Client: This site on a toxin from Coriobacteriales mixes acidic loops with aromatic and aliphatic side chains. How can a nanobody cover the oily parts while compensating the charged ones for the water they lose?

The target sequence is: MVKVHDRVTKRHPELSVAGIRRAWDNRVAMALRETSEQDFYIAIGFDDRGRELEMVSVVEDDGTILIFHAMTPPSKKTLFELGIRGGSR

The starting nanobody is: QVQLVESGGGLVQPGGSLRLSCVASGFTSNSYKTNWFRQAPGKEREFVAGVNSQTGKTYYADSVKGRFTVSRDDAKNTVYLQMNSLKPEDTGVYYCKRLDILRIFTLWGQGTQVTVSS

Predicted structure:
């Protein structure tokens, strides 16, 4: 049901598939980013080393959740989008 | 147990008004997207209007813009569809569909009949 795209750990070798899946399964914040083509799910969670991850996923036609972006720490844009850092900047 | 229940449908003359309610229960989060759809006999279910609770943005099909309004009362876990200037072509079963954004699942209500006829 939940998959991590291969490019994520290639671009961020400090992250593991298992850690990303744990952060996703235990998400603490999430927002829907609506576009004209498809919706993306923006999430914050913590991996098993305590690192705060931002993650972006899409739901594929078969219901699979594909995480195609993850990084630590979350960007200021993501924290603002999720309402975590307050919005004046 | 999560559920959605629509209400407020009925028989109304052209030009009349109805307000539909979509009451959600059992959801643990107010982060949602609720859309209204309708289905006339022999036709496909079509989008009517919706709201994203995180942004406050509302969305309308072209056929209902200026006549229908979506609103929310999160204290009552209810999303409303105010339908004004009703036309015979608005006749159908109206459904609400709610996406729980945090848990990424959707649920449909049972539907409520709206009939616009003289």
């Amino acid at each position: 049901m939940v998959k991590v795209h291969d490019r994520v750990t290639k671009r961020h070798p400090e992250l593991s598939v298992a850690g990303i899946r744990r952060a996703w399964d235990n998400r603490v914040a999430m927002a829907l980013r609506e576009t004209s083509e498809q919706d993306f799910y923006i999430a914050i969670g913590f991996d098993d080393r305590g690192r705060e991850l931002e993650m972006v996923s899409v739901v594929e036609d078969d219901g699979t959740i594909l995480i195609f972006h993850a990084m630590t720490p979350p960007s200021k844009k993501t924290l603002f989008e999720l309402g975590i850092r307050g919005g004046s900047r | 147990q999560v559920q959605l229940v629509e209400s407020g449908g009925g028989l109304v003359q052209p030009g009349g008004s109805l307000r539909l309610s979509c009451v959600a229960s059992g959801f643990t989060s107010n982060s949602y997207k609720t859309n209204w759809f309708r289905q006339a006999p022999g036709k496909e279910r079509e989008f009517v209007a919706g709201v994203n609770s995180q942004t406050g943005k509302t969305y309308y099909a072209d056929s209902v813009k200026g006549r229908f309004t979506v609103s929310r009362d999160d204290a009552k876990n209810t999303v409303y569809l105010q339908m004004n200037s009703l036309k015979p072509e608005d006749t159908g079963v109206y459904y609400c569909k709610r996406l729980d954004i945090l848990r990424i699942f959707t649920l449909w209500g049972q539907g409520t009949q709206v009939t616009v006829s003289s």

Consultant: We can examine that mutant by mutant, comparing each with the running best. All structures and binding effects here come from computation, not measurement. Residues belong to the nanobody unless I assign them to the target.

Client: What does Leu99 to Ile do in CDR3?

Consultant: The starting design has no reliable docked position, so none of its residues has known contacts. This mutant scores below it and is also unplaced, leaving no structural explanation.

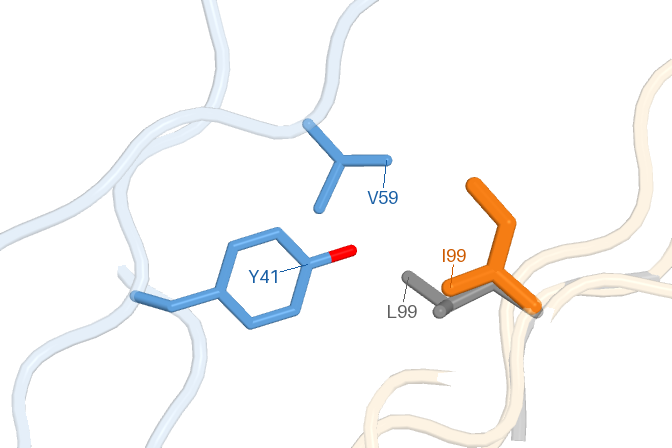
Leu99 to Ile is shown with target Tyr41 and Val59, with the old side chain gray, the new one orange and target residues blue. Each close-up shows one of several predicted models, with close polar atoms joined by dashes; the text follows the consensus of the predictions, so the two can differ.

Client: What about Asn52 to Glu in CDR2, with Ile104 to Thr in CDR3?

Consultant: The pair is predicted to impair binding. No clear pose emerges. Adding negative charge against an acidic site could hurt, as could losing hydrophobic surface, but the effects cannot be separated.

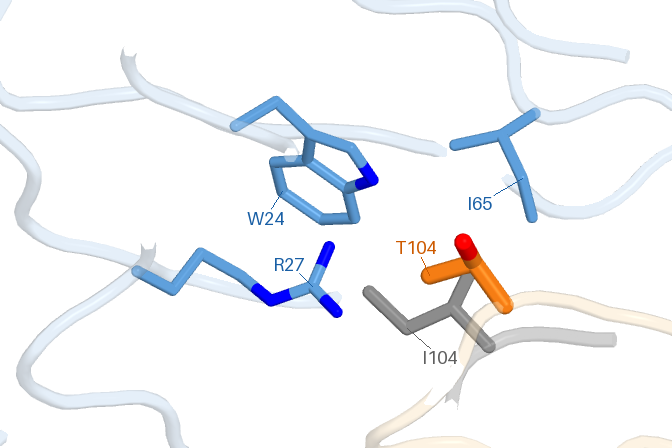
Ile104 to Thr is shown with target Trp24, Arg27 and Ile65.

Client: And Arg103 to Leu with Ile104 to Pro, both in CDR3?

Consultant: That is a poorer predicted binder than the start. It removes a charge and constrains the backbone, and its placement stays uncertain.

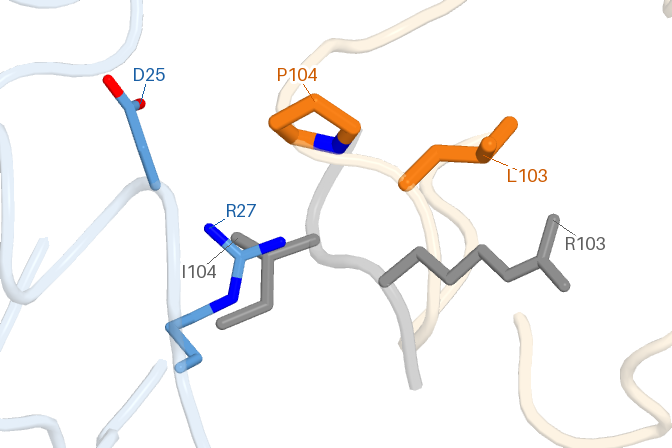
Arg103 to Leu and Ile104 to Pro appear with target Asp25 and Arg27.

Client: How does Ile104 to Trp fare alone?

Consultant: It is expected to reduce affinity. The large aromatic ring brings no dependable pose, so contacts cannot tell us why.

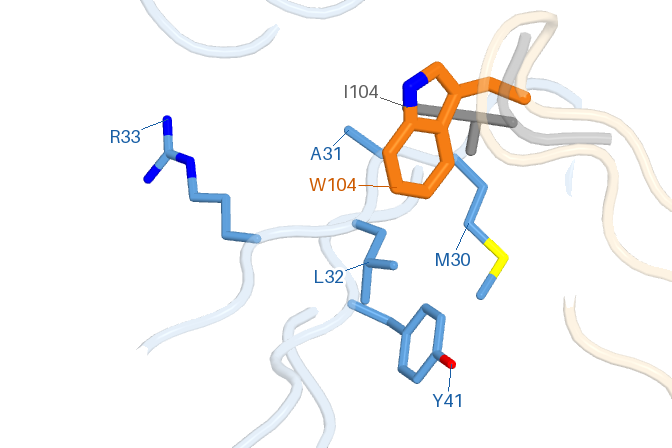
Ile104 to Trp is drawn with target Met30, Leu32 and Tyr41.

Client: What of Gln54 to Trp in CDR2?

Consultant: It scores below the start. Exchanging a polar amide for an indole leaves the docking unresolved.

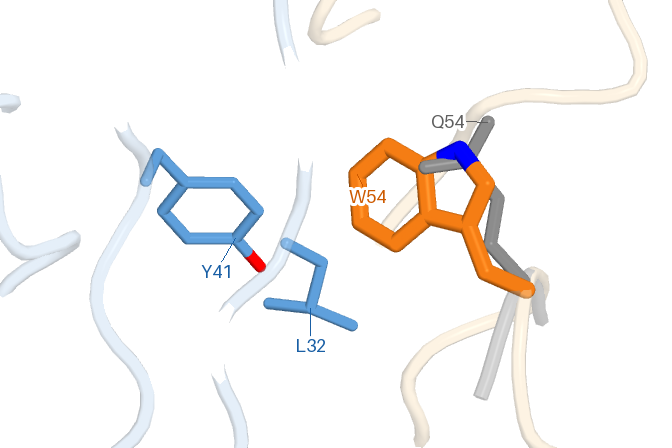
Gln54 to Trp appears with target Leu32 and Tyr41.

Client: Suppose CDR3 takes Leu99 to Val and Arg103 to Trp?

Consultant: Together they are predicted to impair binding. One side chain shrinks and the other trades charge for a ring, with no trustworthy interface to interpret.

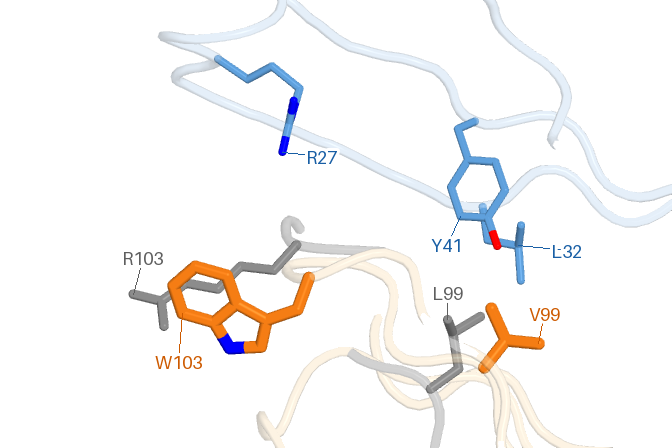
Leu99 to Val and Arg103 to Trp are shown with target Arg27, Leu32 and Tyr41.

Client: And Leu99 to Trp with Ile101 to Trp, in the same loop?

Consultant: This mutant scores below the start. Its position remains undefined, which suggests that hydrophobic bulk alone is not enough.

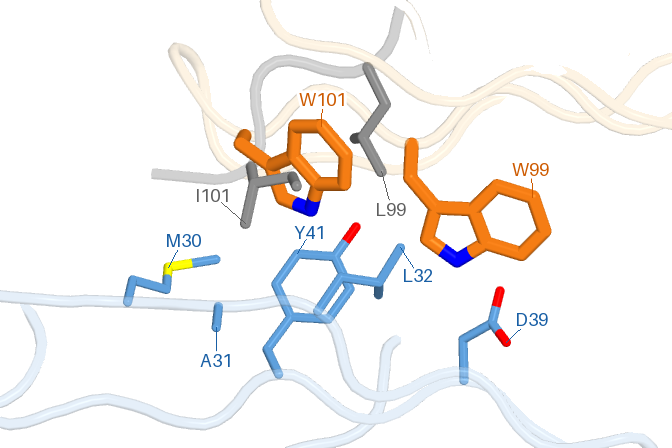
Leu99 to Trp and Ile101 to Trp appear with target Met30, Leu32 and Tyr41.

Client: What about Lys33 to Arg in CDR1, with Ile101 to Lys?

Consultant: The combination is expected to reduce affinity. Extra positive charge might seem suited to acidic loops, but it yields no settled complex.

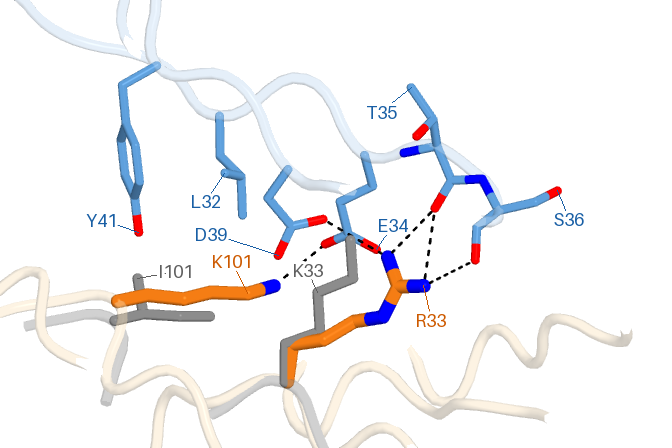
Lys33 to Arg and Ile101 to Lys are drawn with target Leu32, Glu34, Asp39 and Tyr41.

Client: What happens with Thr106 to Leu in CDR3?

Consultant: It scores far above the start and becomes the running best. The nanobody now has a well-defined pose, with Leu106 resting against target Val59 and Asp61. Leucine is longer than threonine and lacks its hydroxyl, so it probably covers the valine without burying a polar group.

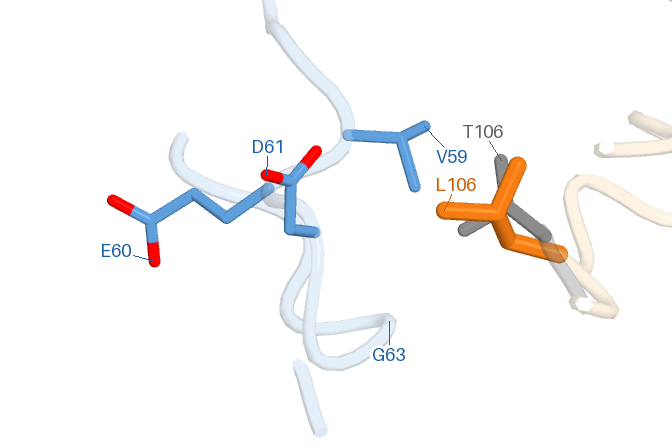
Thr106 to Leu is shown with target Val59, Glu60 and Asp61.

Client: With Leu106 carried forward, what about Asn52 to Ser plus Ile104 to Met?

Consultant: Asn52 lies against target Glu34 and hydrogen-bonds to it, while Ile104 nestles among target Trp24, Met30, Tyr41 and Ile65. The mutant is a far poorer predicted binder, and the defined pose disappears. This pair alone cannot show which substitution is responsible.

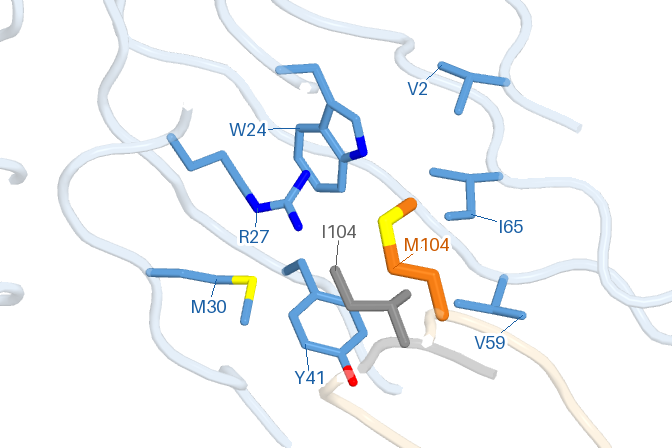
Ile104 to Met appears with target Trp24, Met30, Tyr41 and Ile65.

Client: And Ile104 to Arg by itself?

Consultant: That replaces the isoleucine in the same hydrophobic cluster, and is predicted to impair binding severely. No reliable pose survives, probably because a charged group is costly to bury among those side chains.

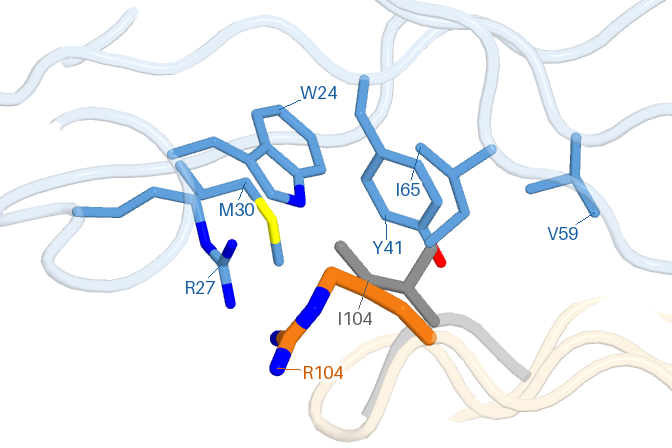
Ile104 to Arg is drawn with target Trp24, Arg27, Met30, Tyr41 and Ile65.

Client: What about Asn52 to Ser by itself, at the contact with target Glu34?

Consultant: It is expected to enhance affinity, and joins Leu106 in the running best. Ser52 gives up the packing but keeps the hydrogen bond, and Thr55 gains one to the same glutamate. Meanwhile, Lys33 loses its salt bridge to target Glu34, and Tyr59 no longer packs against that residue. The smaller serine may let the carboxylate settle among hydroxyl groups. This also points to Met104 as the likely liability in the earlier pair.

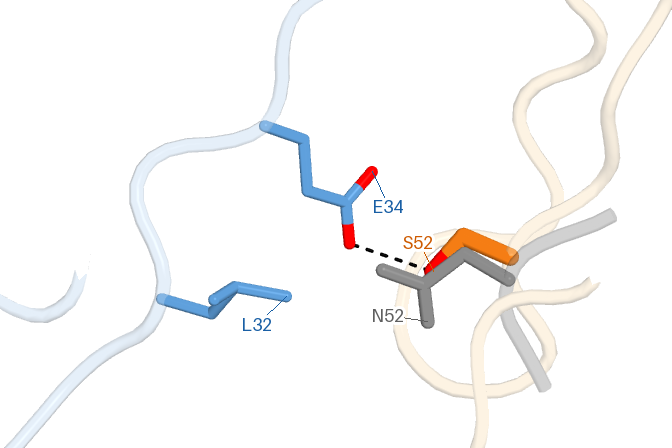
Asn52 to Ser is shown with target Leu32 and Glu34.

Client: How do Tyr59 to Asn in CDR2 and Ile101 to Leu fare together?

Consultant: Tyr59 hydrogen-bonds to target Glu34 and lies over target Thr35 and Ser36. Ile101 contacts target Leu32, with a backbone hydrogen bond to target Tyr41. The mutant scores far below the running best and cannot be placed with confidence. Asparagine may lack the reach of tyrosine, or leucine's branching may fit poorly.

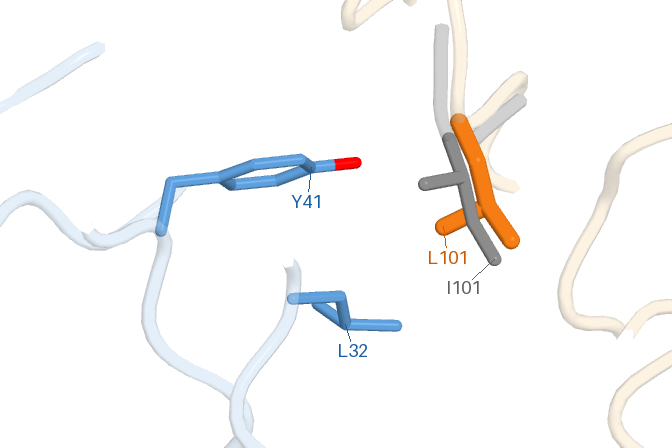
Ile101 to Leu appears with target Leu32 and Tyr41.

Client: What about Lys57 to Asn and Thr58 to Ile, in CDR2?

Consultant: Neither original residue touches the target consistently. The mutant is a better predicted binder, so both substitutions are kept. Asn57 only grazes target Glu34, and Ile58 makes no lasting contact. Elsewhere, Lys33 and Asn35 gain hydrogen bonds to the backbone of target Ser36 and Glu37, respectively, and Phe37 meets target Glu37. The benefit may be an indirect adjustment of the fit, which cannot be assigned to either substitution.

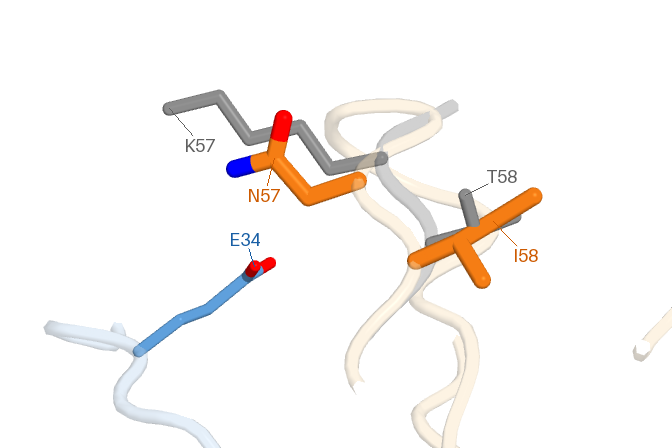
Lys57 to Asn and Thr58 to Ile are drawn with target Glu34.

Client: And Lys33 to Ala, with Asp100 to Phe in CDR3?

Consultant: Lys33 forms a salt bridge with target Asp39, touches target Glu34, and hydrogen-bonds to the backbone of target Thr35 and Ser36. Asp100 merely brushes target Tyr41. The pair is expected to reduce affinity sharply, and the pose becomes uncertain. Alanine cannot replace lysine's polar bonds, a plausible cause, although the new phenylalanine may contribute.

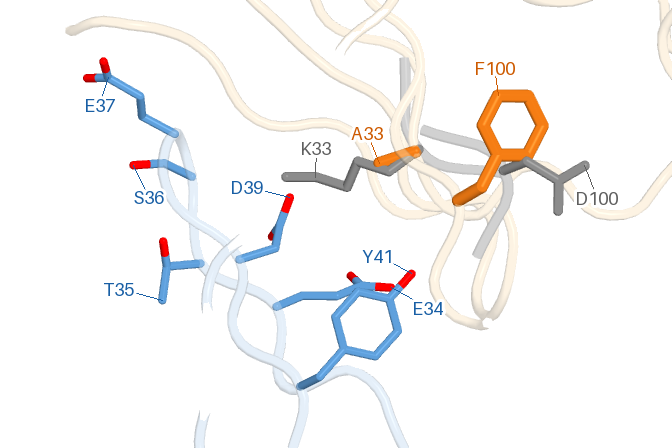
Lys33 to Ala and Asp100 to Phe appear with target Thr35, Ser36, Asp39 and Tyr41.

Client: What does Asn35 to His do in CDR1?

Consultant: Asn35 hydrogen-bonds to the backbone of target Glu37. Replacing it gives a far poorer predicted binder. His35 loses that bond and only skims target Ser36 and Asp39. The bond from Lys33 to target Ser36 also goes, as does the packing of Phe37 against target Glu37. The bulkier ring probably disturbs the close approach of this target loop.

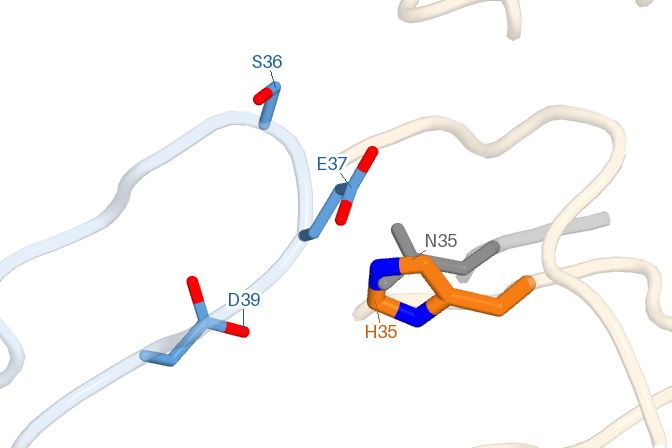
Asn35 to His is shown with target Ser36, Glu37 and Asp39.

Client: How about Leu99 to Gly?

Consultant: Leu99 sits against target Leu32 and Tyr41. The mutant scores far below the running best, with no dependable docking. Glycine likely leaves a hydrophobic gap and loosens CDR3.

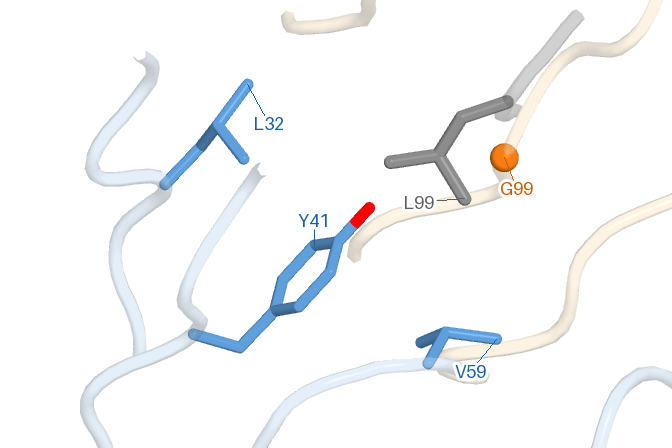
Leu99 to Gly is drawn with target Leu32, Tyr41 and Val59.

Client: What about Lys33 to Arg, with Leu102 to Pro in CDR3?

Consultant: Lys33 holds target Asp39 and the nearby loop backbone, while Leu102 lightly touches target Met30. The pair is predicted to improve binding and is carried forward. Arg33 keeps the salt bridge and backbone hydrogen bonds, though not the contact with target Glu34, and Pro102 still just brushes the methionine. Lys97 gains a salt bridge to target Asp61, while Phe37 loses its packing against target Glu37, and Leu99 against target Leu32.

Arginine's broad guanidinium may suit the target loop, and proline may steady CDR3, but neither is tested alone. The earlier Arg33 mutant also carries Lys101 and lacks Leu106, so it cannot settle the matter.

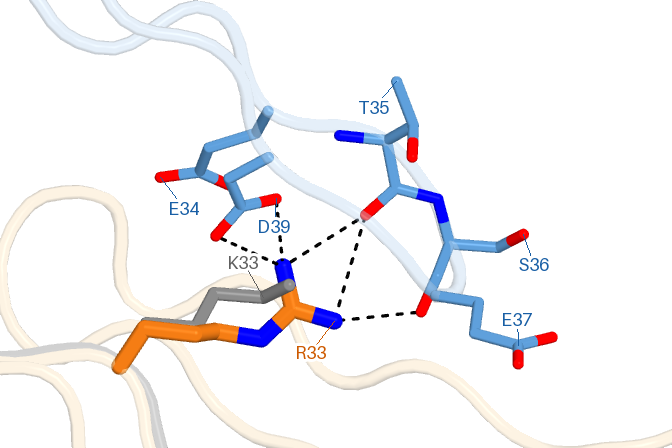
Lys33 to Arg appears with target Thr35, Ser36 and Asp39.

Client: Which design comes out best overall?

Consultant: The one combining Lys33 to Arg, Asn52 to Ser, Lys57 to Asn, Thr58 to Ile, Leu102 to Pro and Thr106 to Leu. It scores far above the start and has a confidently modelled interface.

Its sequence is: QVQLVESGGGLVQPGGSLRLSCVASGFTSNSYRTNWFRQAPGKEREFVAGVSSQTGNIYYADSVKGRFTVSRDDAKNTVYLQMNSLKPEDTGVYYCKRLDIPRIFLLWGQGTQVTVSS

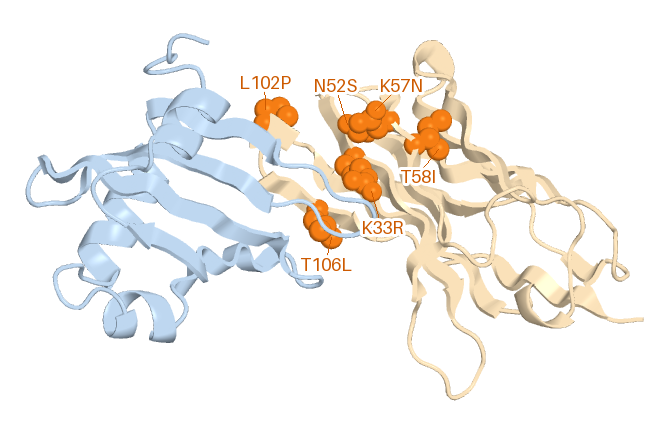
The final complex shows the target in pale blue and the binder in pale orange, with side chains that differ from the start as orange spheres.

Client: So what does this target want from a binder?

Consultant: The predictions favor aliphatic CDR3 side chains on the hydrophobic surface. Leu106 covers target Val59, and Ile104 fits among target Trp24, Met30, Tyr41 and Ile65. Leu99 meets target Tyr41, and Ile101 meets target Leu32.

For the acidic loops, they favor hydrogen-bond donors and well-placed positive charges. Ser52, Thr55, Asn57 and Tyr59 surround target Glu34. Arg33 pairs with target Asp39 and, like the compact Asn35, bonds to the target's loop backbone, while Lys97 pairs with target Asp61. In the framework, aromatic Phe47 rests on target Ser36 and Glu37, and Trp108 engages target Asp61.

They disfavor arginine and probably methionine at binder position 104, glycine at 99 and histidine at 35. Paired substitutions also urge caution about losing the charge at 33 or the tyrosine at 59. Tryptophans added to the starting loops bring no predicted gain, so shape and placement appear to matter more than bulk.